# Fitting an antibody Fv to an HMA domain-containing protein

The site on this bacterial HMA domain-containing protein posed a problem of mixed chemistry. Acidic and basic side chains lay among nonpolar ones on a surface assembled from helices, strands and loops. An antibody covering such a surface has to bury the nonpolar parts while compensating the charged groups for the water they lose. Every structure here was computed, and every effect on binding came from a calculation rather than an experiment.

Target sequence: MDENCHIEPAQKNATVEERQTMDTVVLTVWGMGCPNCAARVRNSLLSLYGVIEAYVDHVFGMAQVVFNPELATVEALLLAVARAGNDGRHEYGAQLLR

Starting Fv: VH: QVQLQQPGAELVKPGASVKLSCKASGYTFTLYLMHWVKQRPGRGLEWIGRINPRNDNTKYNEKFKSKATLTVDKPSSTAYMQLSSLTSEDSAVYYCARLFFVDDSGRDYWGQGTTVTVSS VL: QAVVTQESALTTSPGETVTLTCRSSTGAVTDRNLVNWVQEKPDHLFTGLIGGTSNRFPGVPARFSGSLIGNKAALTITGAQTEDEAIYFCALRHSFLWVFGGGTKLTVL

A model of the two together, with the target as the first chain:
């Protein structure tokens, strides 16, 4: 069902405050089976205040997140990945790689 | 559980420097910013600055930019603040803290504070 | 530089509802100020209560709630208890820096 639904990529213009300090992490992400899963995870990450950019690759099970660590924590990023599966049909998880 | 361990007291002379330590345990040290806060009796709290242990990036309150230097030692999960050119205005309790969560994904943790007394 | 102002002292009684406020010299307090509330008890025991205006940290009693009221941030204690006697600080993010208020001494009699 969900693999047949197109997920529109969110567009986010980070604020001046969000861009003031930047850090980058790479997460391992599991439970993604298709490009729509990657878009779902990407959109959830971008919905966090403090996340500037997110690049999600469902083939390698990875996400690269550019964020302001004064506004969002790595723990919040991990929870955002999990919340992308709150449709009752997907179960995503993540952990810090580097 | 999460602990931020600080020495209880430092007695120092005017004009000297002191390096305060903050040993973190119970969590992954490099995942969270470490903040430093000053408390003088009757004067509330002042934010000094913070350091990102992953990359050593620092930010300071302008009032403290020439007074405080923040560093970390990743292998020991220890944060440091050096205070230079001490005067009586630097007599205070200094806290390290994991602060300023914006949602319920985490919580603040405070060290017990180090009392710095600047006395001739 | 921004000045954050709190009531210097408030008195309440067990079971009463009390509201502490936090005002900014630069204008109305909004969600972008990322309001944090911290409780200090004797022997420098600090406990974070609220972050992001209204988000209660894990383990904090439900009687504590955070909000924006008018142009100020507010910490409301619904049904104050004697152990709530403490000093309460707010912190606001201004110009990419953090500013603490002077603290409110809450007495519960």
């Amino acid at each position: 069902m969900d693999e047949n639904c197109h997920i529109e990529p969110a567009q986010k213009n980070a604020t001046v405050e969000e861009r003031q300090t930047m850090d980058t992490v790479v997460l391992t992400v599991w439970g993604m089976g298709c490009p729509n899963c990657a878009a779902r995870v990407r959109n959830s990450l971008l919905s966090l205040y403090g996340v500037i950019e997110a690049y999600v690759d469902h083939v390698f099970g990875m996400a690269q997140v550019v964020f302001n660590p004064e506004l969002a924590t790595v723990e919040a990023l991990l929870l955002a990945v999990a919340r992308a599966g709150n449709d009752g049909r997907h179960e995503y998880g993540a952990q810090l790689l580097r | 559980q999460v602990q931020l361990q600080q020495p209880g007291a430092e007695l120092v002379k005017p004009g000297a420097s002191v390096k305060l330590s903050c040993k973190a345990s119970g969590y992954t040290f490099t995942l969270y910013l470490m903040h430093w806060v000053k408390q003088r009796p009757g004067r509330g709290l002042e934010w000094i600055g913070r350091i990102n242990p992953r990359n050593d990036n620092t930010k300071y309150n302008e009032k403290f930019k020439s007074k405080a230097t923040l560093t970390v030692d990743k292998p020991s999960s220890t944060a440091y603040m050096q205070l230079s050119s001490l005067t009586s205005e630097d007599s205070a309790v200094y806290y390290c803290a994991r602060l300023f969560f914006v949602d319920d994904s985490g919580r603040d943790y405070w060290g017990q504070g180090t009392t710095v007394t600047v006395s001739s | 530089q921004a000045v954050v102002t709190q009531e210097s002292a408030l008195t309440t009684s067990p079971g009463e509802t009390v509201t502490l406020t936090c005002r900014s010299s630069t204008g109305a307090v909004t969600d972008r100020n990322l309001v944090n509330w911290v409780q200090e008890k004797p022997d420098h025991l600090f406990t974070g209560l609220i972050g992001g205006t209204s988000n209660r940290f894990p383990g904090v009693p439900a009687r504590f709630s955070g909000s924006l009221i008018g142009n100020k941030a507010a910490l409301t204690i619904t049904g104050a208890q004697t152990e709530d006697e403490a000093i309460y600080f707010c912190a606001l993010r201004h110009s990419f820096l953090w500013v603490f208020g002077g603290g409110t001494k809450l007495t519960v009699l």

Residues are numbered sequentially along each chain, without an antibody numbering scheme. Each trial was made on the best design so far, called the reference, which at first was the starting Fv.

## Trial 1: heavy-chain L33N/R50N

The heavy-chain L33N/R50N variant was predicted to bind the target far less tightly than the reference. Heavy-chain L33 had rested against target P69 and E70, while heavy-chain R50 lay against E70 and formed a salt bridge with it. The variant could not be placed reliably, so its contacts were unknown. Asparagine offers neither leucine's nonpolar surface nor arginine's reach and charge, and either loss could have mattered. The pair was discarded.

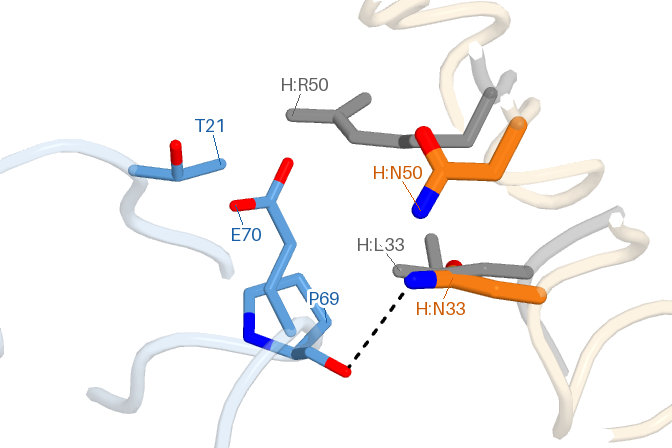
Heavy-chain L33N/R50N beside target T21, P69 and E70, with old side chains in gray, new ones in orange and target residues in blue. Here and below, any dashes link polar atoms that lie close in one sampled model; some don't hold up in repeat predictions, and the text doesn't count them.

## Trial 2: heavy-chain R54K and light-chain L34N

With heavy-chain R54K and light-chain L34N present, modelled binding appeared greatly diminished. Heavy-chain R54 had paired with target D23 and donated a hydrogen bond to the backbone of target T24, whereas light-chain L34 only grazed target L71. No dependable structure emerged for the new complex. Lysine keeps the charge but lacks arginine's planar array of donors, so it may have been unable to serve both partners, although the light-chain replacement could also have been responsible. The reference stood.

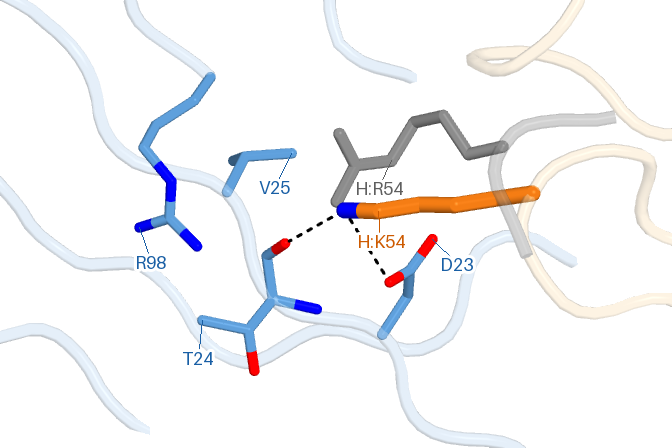
Heavy-chain R54K with target D23, T24, V25 and R98.

## Trial 3: heavy-chain V102L/S105E

Heavy-chain V102L/S105E was tried, and binding dropped sharply in the model. Heavy-chain V102 had made glancing contact with target L71, and heavy-chain S105 had sat against A76 in a target helix. Both replacements added bulk to CDR-H3, so crowding was conceivable, but the variant's position was too uncertain to show a cause. Neither was kept.

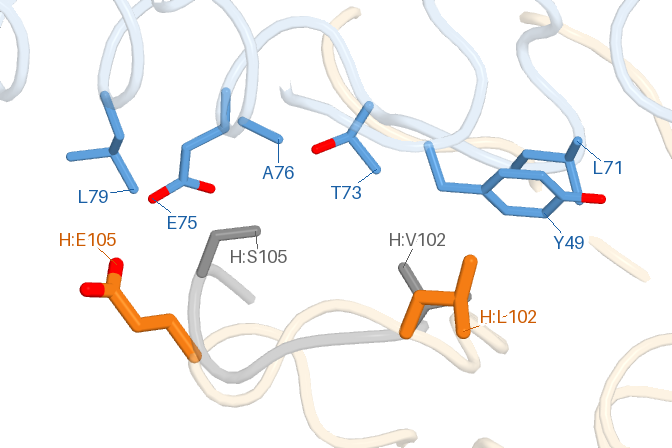
Heavy-chain V102L/S105E with target Y49, L71, T73, E75, A76 and L79.

## Trial 4: heavy-chain F100I and light-chain F96P

Relative to the reference, heavy-chain F100I with light-chain F96P strengthened the predicted association. Their own contacts explained little. Heavy-chain position 100 traded a faint contact with target E70 for one with T73, and light-chain position 96 brushed target Q20 and E70 both before and after.

The clearer changes lay nearby. Heavy-chain Y32 gained packing against target E75 and heavy-chain V102 settled onto target L71, while heavy-chain F101 lost its packing against target T73. Removing one or both aromatic rings may have let the loops seat differently. Both replacements entered the reference.

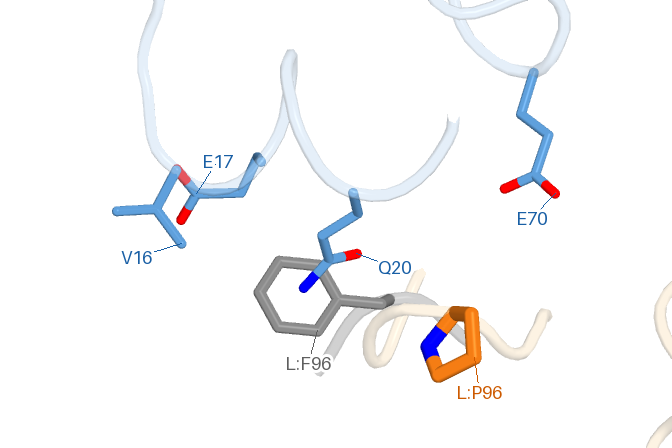
Light-chain F96P with target V16, E17, Q20 and E70.

## Trial 5: heavy-chain L31Y/S105D

The heavy-chain L31Y/S105D variant was computed to form a tighter complex than the reference. Heavy-chain L31 had by then been packing only against target V74. The tyrosine spread across target V74, E75, L78 and L96, and its backbone formed a hydrogen bond with that of V74. A broad ring suits such a largely aliphatic patch.

Heavy-chain S105 had merely skimmed target E75 and L79, whereas the aspartate made a salt bridge with target R83. Either gain could have driven the result. Glutamate at this position had been part of a losing pair, but its length, companion replacement and background all differed. Both new residues were carried forward.

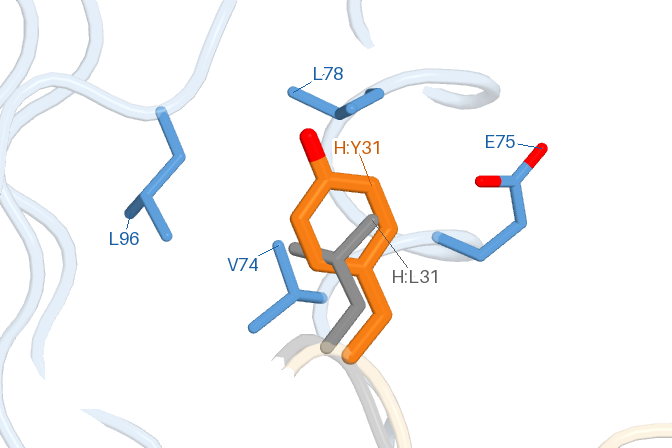
Heavy-chain L31Y with target V74, E75, L78 and L96.

## Trial 6: heavy-chain R50S/K59Y

In the presence of heavy-chain R50S/K59Y, predicted binding appeared diminished. In the reference, both basic residues formed salt bridges with target E70, and the lysine also hydrogen-bonded to target T21. The serine made no lasting contact, and the tyrosine simply leaned on T21. That packing probably could not repay the loss of two charged partners for E70, and the pair was dropped.

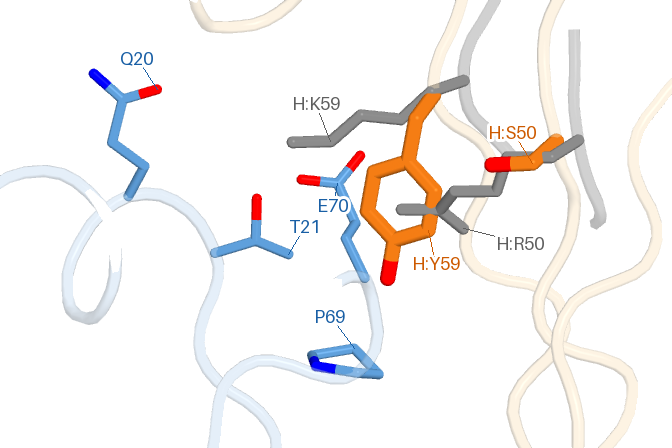
Heavy-chain R50S/K59Y with target Q20, T21, P69 and E70.

## Trial 7: heavy-chain R54W and light-chain S95E

When heavy-chain R54W and light-chain S95E were tried, computed binding fell steeply. The arginine had bridged to target D23 and lain against V25, whereas the tryptophan packed against target L96 and R98. Light-chain S95 had hydrogen-bonded to target Q20, but the glutamate found no steady partner. New aromatic contact apparently did not make up for the lost polar interactions, though the cost could not be divided between the replacements. The reference was retained.

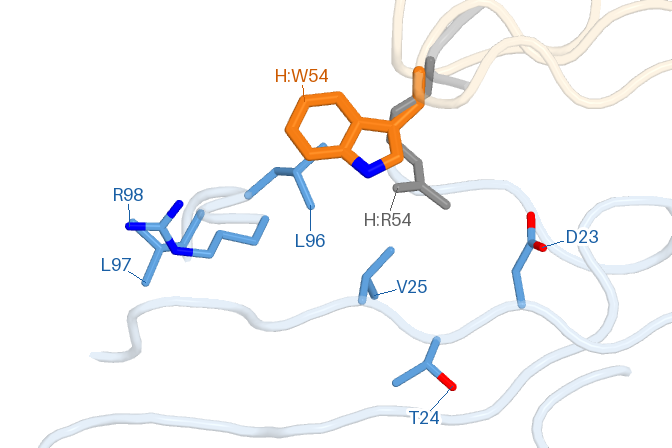
Heavy-chain R54W with target D23, T24, V25, L96, L97 and R98.

## Trial 8: heavy-chain D108S and light-chain L34F

Compared with the reference, heavy-chain D108S with light-chain L34F did not appreciably alter the modelled association. Heavy-chain position 108 had no persistent contact in either form. Light-chain L34 had scarcely reached target L71, while the phenylalanine packed against target E17, Y49 and L71. The contacts did not explain why this extra coverage brought no net benefit. Neither replacement was adopted.

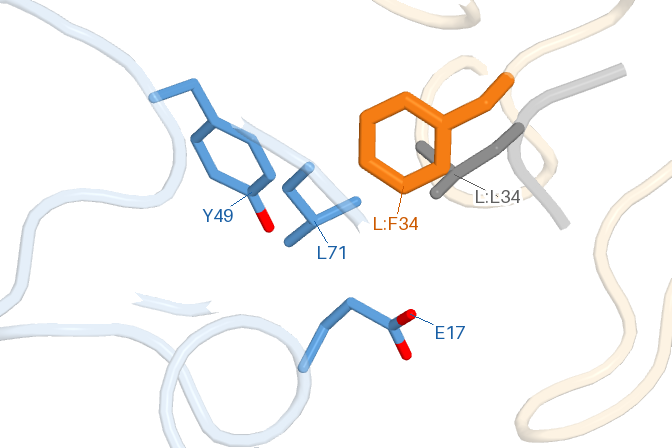
Light-chain L34F with target E17, Y49 and L71.

## Trial 9: heavy-chain N55K/V102A

The heavy-chain N55K/V102A variant was predicted to bind about as tightly as the reference. The lysine turned a marginal contact with target D23 into packing and a salt bridge. The alanine kept valine's contact with target L71 but lost that with Y49. A gain and a loss may have cancelled, or both may have been small, since D23 already had a partner in heavy-chain R54. The reference stayed as it was.

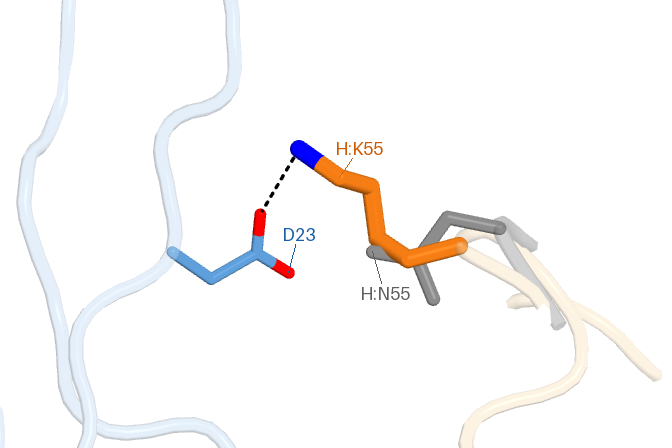
Heavy-chain N55K with target D23.

## Trial 10: heavy-chain D56G/V102G

With heavy-chain D56G/V102G in place, computed binding appeared essentially unaffected. Heavy-chain position 56 made no stable contact before or after, while glycine at heavy-chain position 102 gave up the packing against target Y49 and L71. Together with the alanine result, this suggested that the valine's contacts contributed little, unless the companion replacement compensated each time. The glycines were not carried forward.

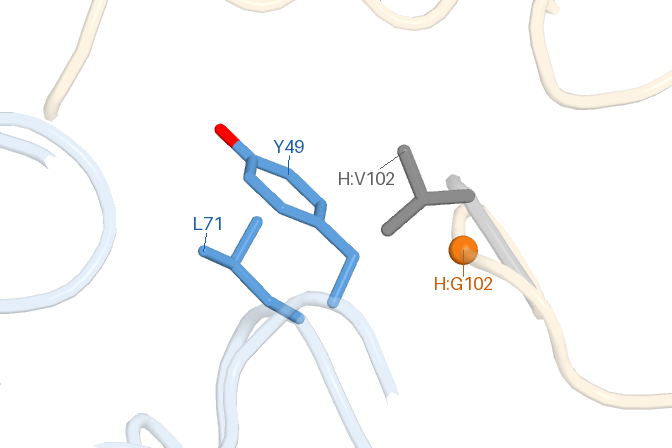
Heavy-chain V102G with target Y49 and L71.

## Trial 11: heavy-chain Y31I and light-chain L34N

Heavy-chain Y31I was tried with light-chain L34N, and binding dropped heavily according to the model. Isoleucine held only target V74, losing the backbone hydrogen bond and the packing against E75, L78 and L96. The light-chain asparagine lost leucine's faint contact with target L71. Elsewhere, heavy-chain Y32 gained a hydrogen bond to target E75, but heavy-chain K59 lost its salt bridge to target E70.

Poorer coverage of the nonpolar patch was a plausible cause. However, light-chain L34N had now appeared in two large predicted losses and could not be assumed harmless. Both replacements were rejected.

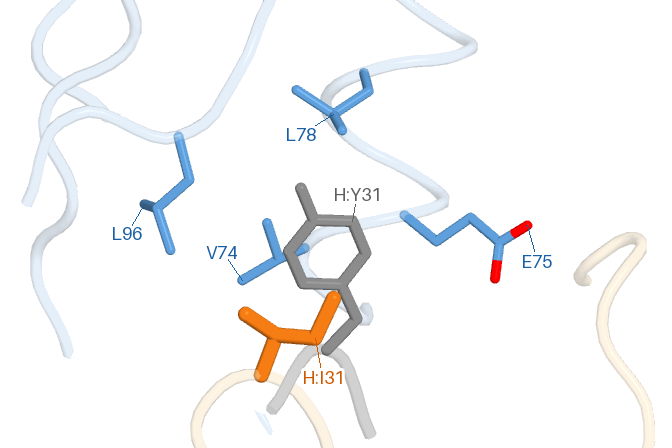
Heavy-chain Y31I with target V74, E75, L78 and L96.

## Trial 12: heavy-chain Y31G and light-chain R93E

Relative to the reference, heavy-chain Y31G with light-chain R93E greatly weakened the predicted association. The variant had no trustworthy binding geometry, leaving only the old contacts as a guide. Glycine removed the ring that had covered target V74, E75, L78 and L96. Light-chain R93 had packed against target E70 and formed a salt bridge with it, so reversing its charge probably turned attraction into repulsion. Neither was kept.

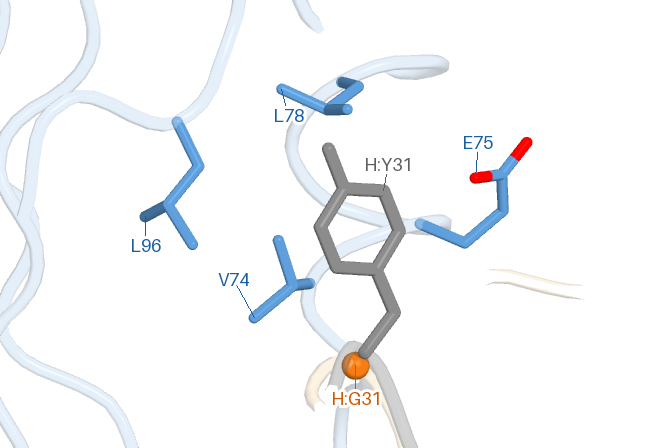
Heavy-chain Y31G, superimposed on the earlier design's pose, with target V74, E75, L78 and L96.

## Trial 13: heavy-chain Y31M/V102E

The complex with the heavy-chain Y31M/V102E variant was modelled as far weaker than that with the reference. Methionine retained packing against target V74 and E75 but lost L78, L96 and the backbone hydrogen bond. The glutamate only brushed target L71, where valine had engaged both Y49 and L71.

Heavy-chain K59 again lost its bridge to target E70, and heavy-chain D105 came close to the like-charged target E75. New hydrogen bonds, from heavy-chain Y32 to target E75 and from light-chain R32 to target Y49, apparently did not compensate. Since trimming heavy-chain V102 had been tolerated, the missing ring or the added charge seemed likelier causes than the lost valine contacts. The reference stood.

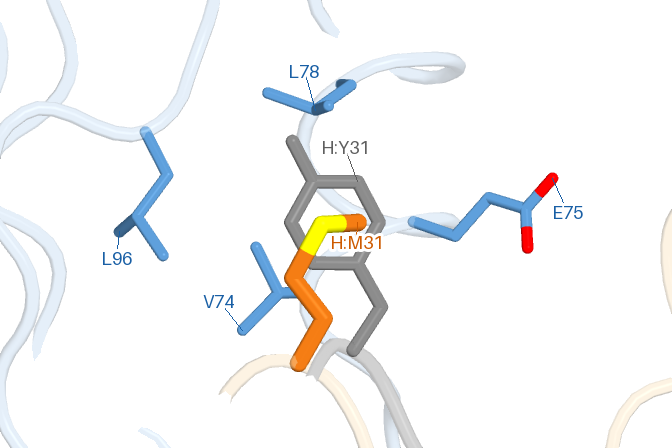
Heavy-chain Y31M with target V74, E75, L78 and L96.

## Trial 14: light-chain R93E/P96N

In the presence of light-chain R93E/P96N, predicted binding appeared severely diminished, and the complex could not be modelled with confidence. Light-chain P96 had only marginal contact with target E70, whereas light-chain R93 had been one of its charged partners. With heavy-chain Y31 intact this time, suspicion fell more strongly on the charge reversal, although removing proline could also have changed the loop's shape. The pair was discarded.

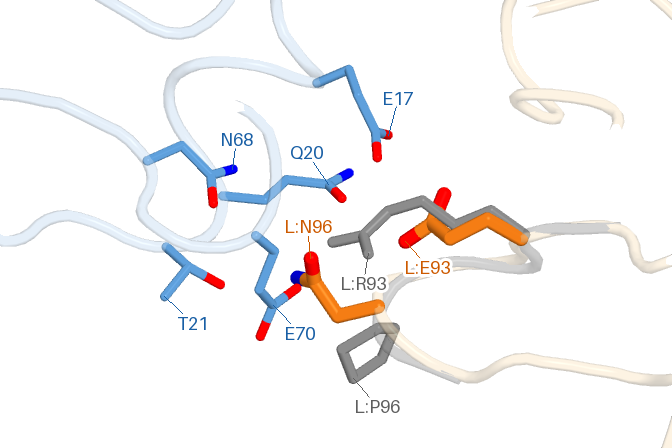
Light-chain R93E/P96N, superimposed on the earlier design's pose, with target E17, Q20, T21, N68 and E70.

## Trial 15: heavy-chain Y31S and light-chain R93L

When heavy-chain Y31S and light-chain R93L were tried, modelled binding fell a long way. Serine kept both the packing and the backbone hydrogen bond with target V74 but lost E75, L78 and L96. The leucine gave up arginine's hold on target E70 and only grazed L71. Heavy-chain K59 also lost its bonds to target T21 and E70, and light-chain S95 its hydrogen bond to target Q20. The polar network thus seemed to loosen even without an added negative charge, though neither replacement could be blamed alone. Both were dropped.

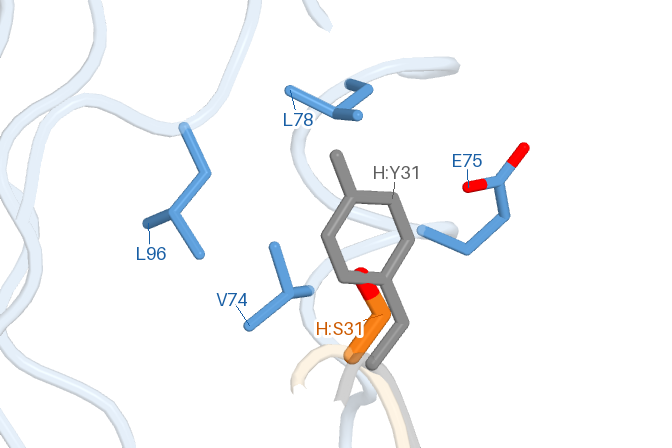
Heavy-chain Y31S with target V74, E75, L78 and L96.

## Trial 16: heavy-chain Y32N and light-chain P96K

Against the reference, heavy-chain Y32N with light-chain P96K weakened the computed association. The asparagine still packed against target T73 but exchanged tyrosine's packing against E75 for a hydrogen bond, and heavy-chain R98 gained a salt bridge to that same glutamate. The lysine lay against target Q20, whereas proline had skimmed target E70. Light-chain R93 replaced light-chain S95 as the hydrogen-bond partner of Q20, and light-chain L34 gained packing against target Y49. With so much gained, the contacts did not readily explain the decline. The reference was kept.

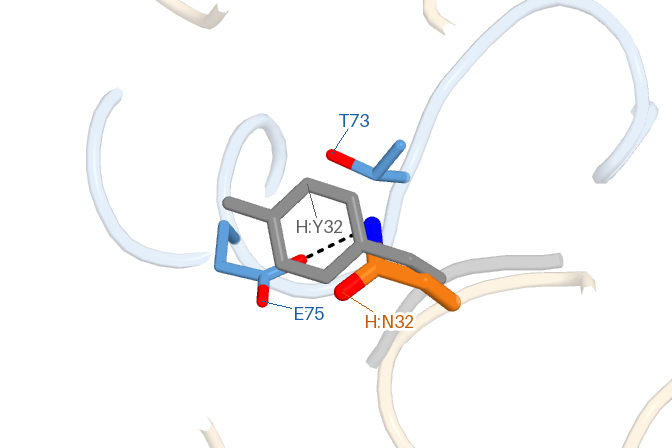
Heavy-chain Y32N with target T73 and E75.

## The resulting Fv and the target's preferences

The best design came from trial 5 and carried heavy-chain L31Y/F100I/S105D with light-chain F96P. It was predicted to bind far better than the starting Fv, and its interface was modelled with confidence.

Final Fv: VH: QVQLQQPGAELVKPGASVKLSCKASGYTFTYYLMHWVKQRPGRGLEWIGRINPRNDNTKYNEKFKSKATLTVDKPSSTAYMQLSSLTSEDSAVYYCARLIFVDDDGRDYWGQGTTVTVSS VL: QAVVTQESALTTSPGETVTLTCRSSTGAVTDRNLVNWVQEKPDHLFTGLIGGTSNRFPGVPARFSGSLIGNKAALTITGAQTEDEAIYFCALRHSPLWVFGGGTKLTVL

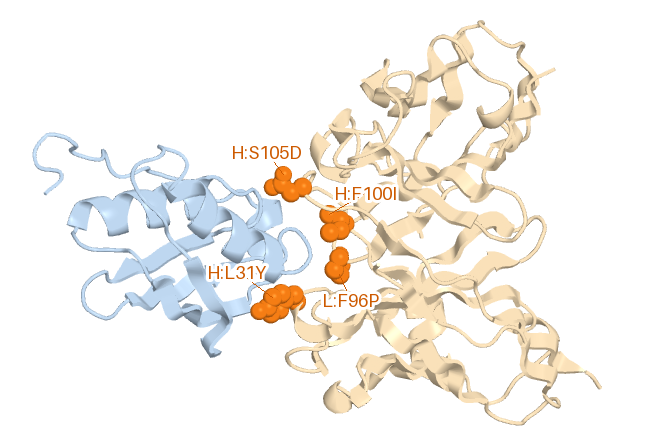
The whole final complex, with the target in pale blue, the Fv in pale orange and the side chains that differ from the start as orange spheres.

Because replacements always came in pairs, the preference at any single position remained an inference. The predictions favored positive charge around target E70, supplied by heavy-chain R50 and K59 and light-chain R93, with nonpolar heavy-chain L33 alongside. They also favored arginine at heavy-chain position 54 facing target D23, tyrosine at heavy-chain position 31 spanning target V74, E75, L78 and L96, and aspartate at heavy-chain position 105 opposite target R83. In support, the best design kept the ring of heavy-chain Y32 against target T73 and E75 and the small, polar light-chain S95 at target Q20, with isoleucine and proline in place of phenylalanine at heavy-chain position 100 and light-chain position 96.

The predictions disfavored variants that removed or reversed the charges around target E70, replaced heavy-chain R54, or put a smaller residue in place of heavy-chain Y31. Heavy-chain position 102 tolerated alanine and glycine, whereas leucine and glutamate there appeared only in much poorer designs. Extra packing near target Y49 and a second charged partner for target D23 came with no net predicted gain, so the models favored preserving the charge pairs and the tyrosine's broad coverage over simply adding contacts.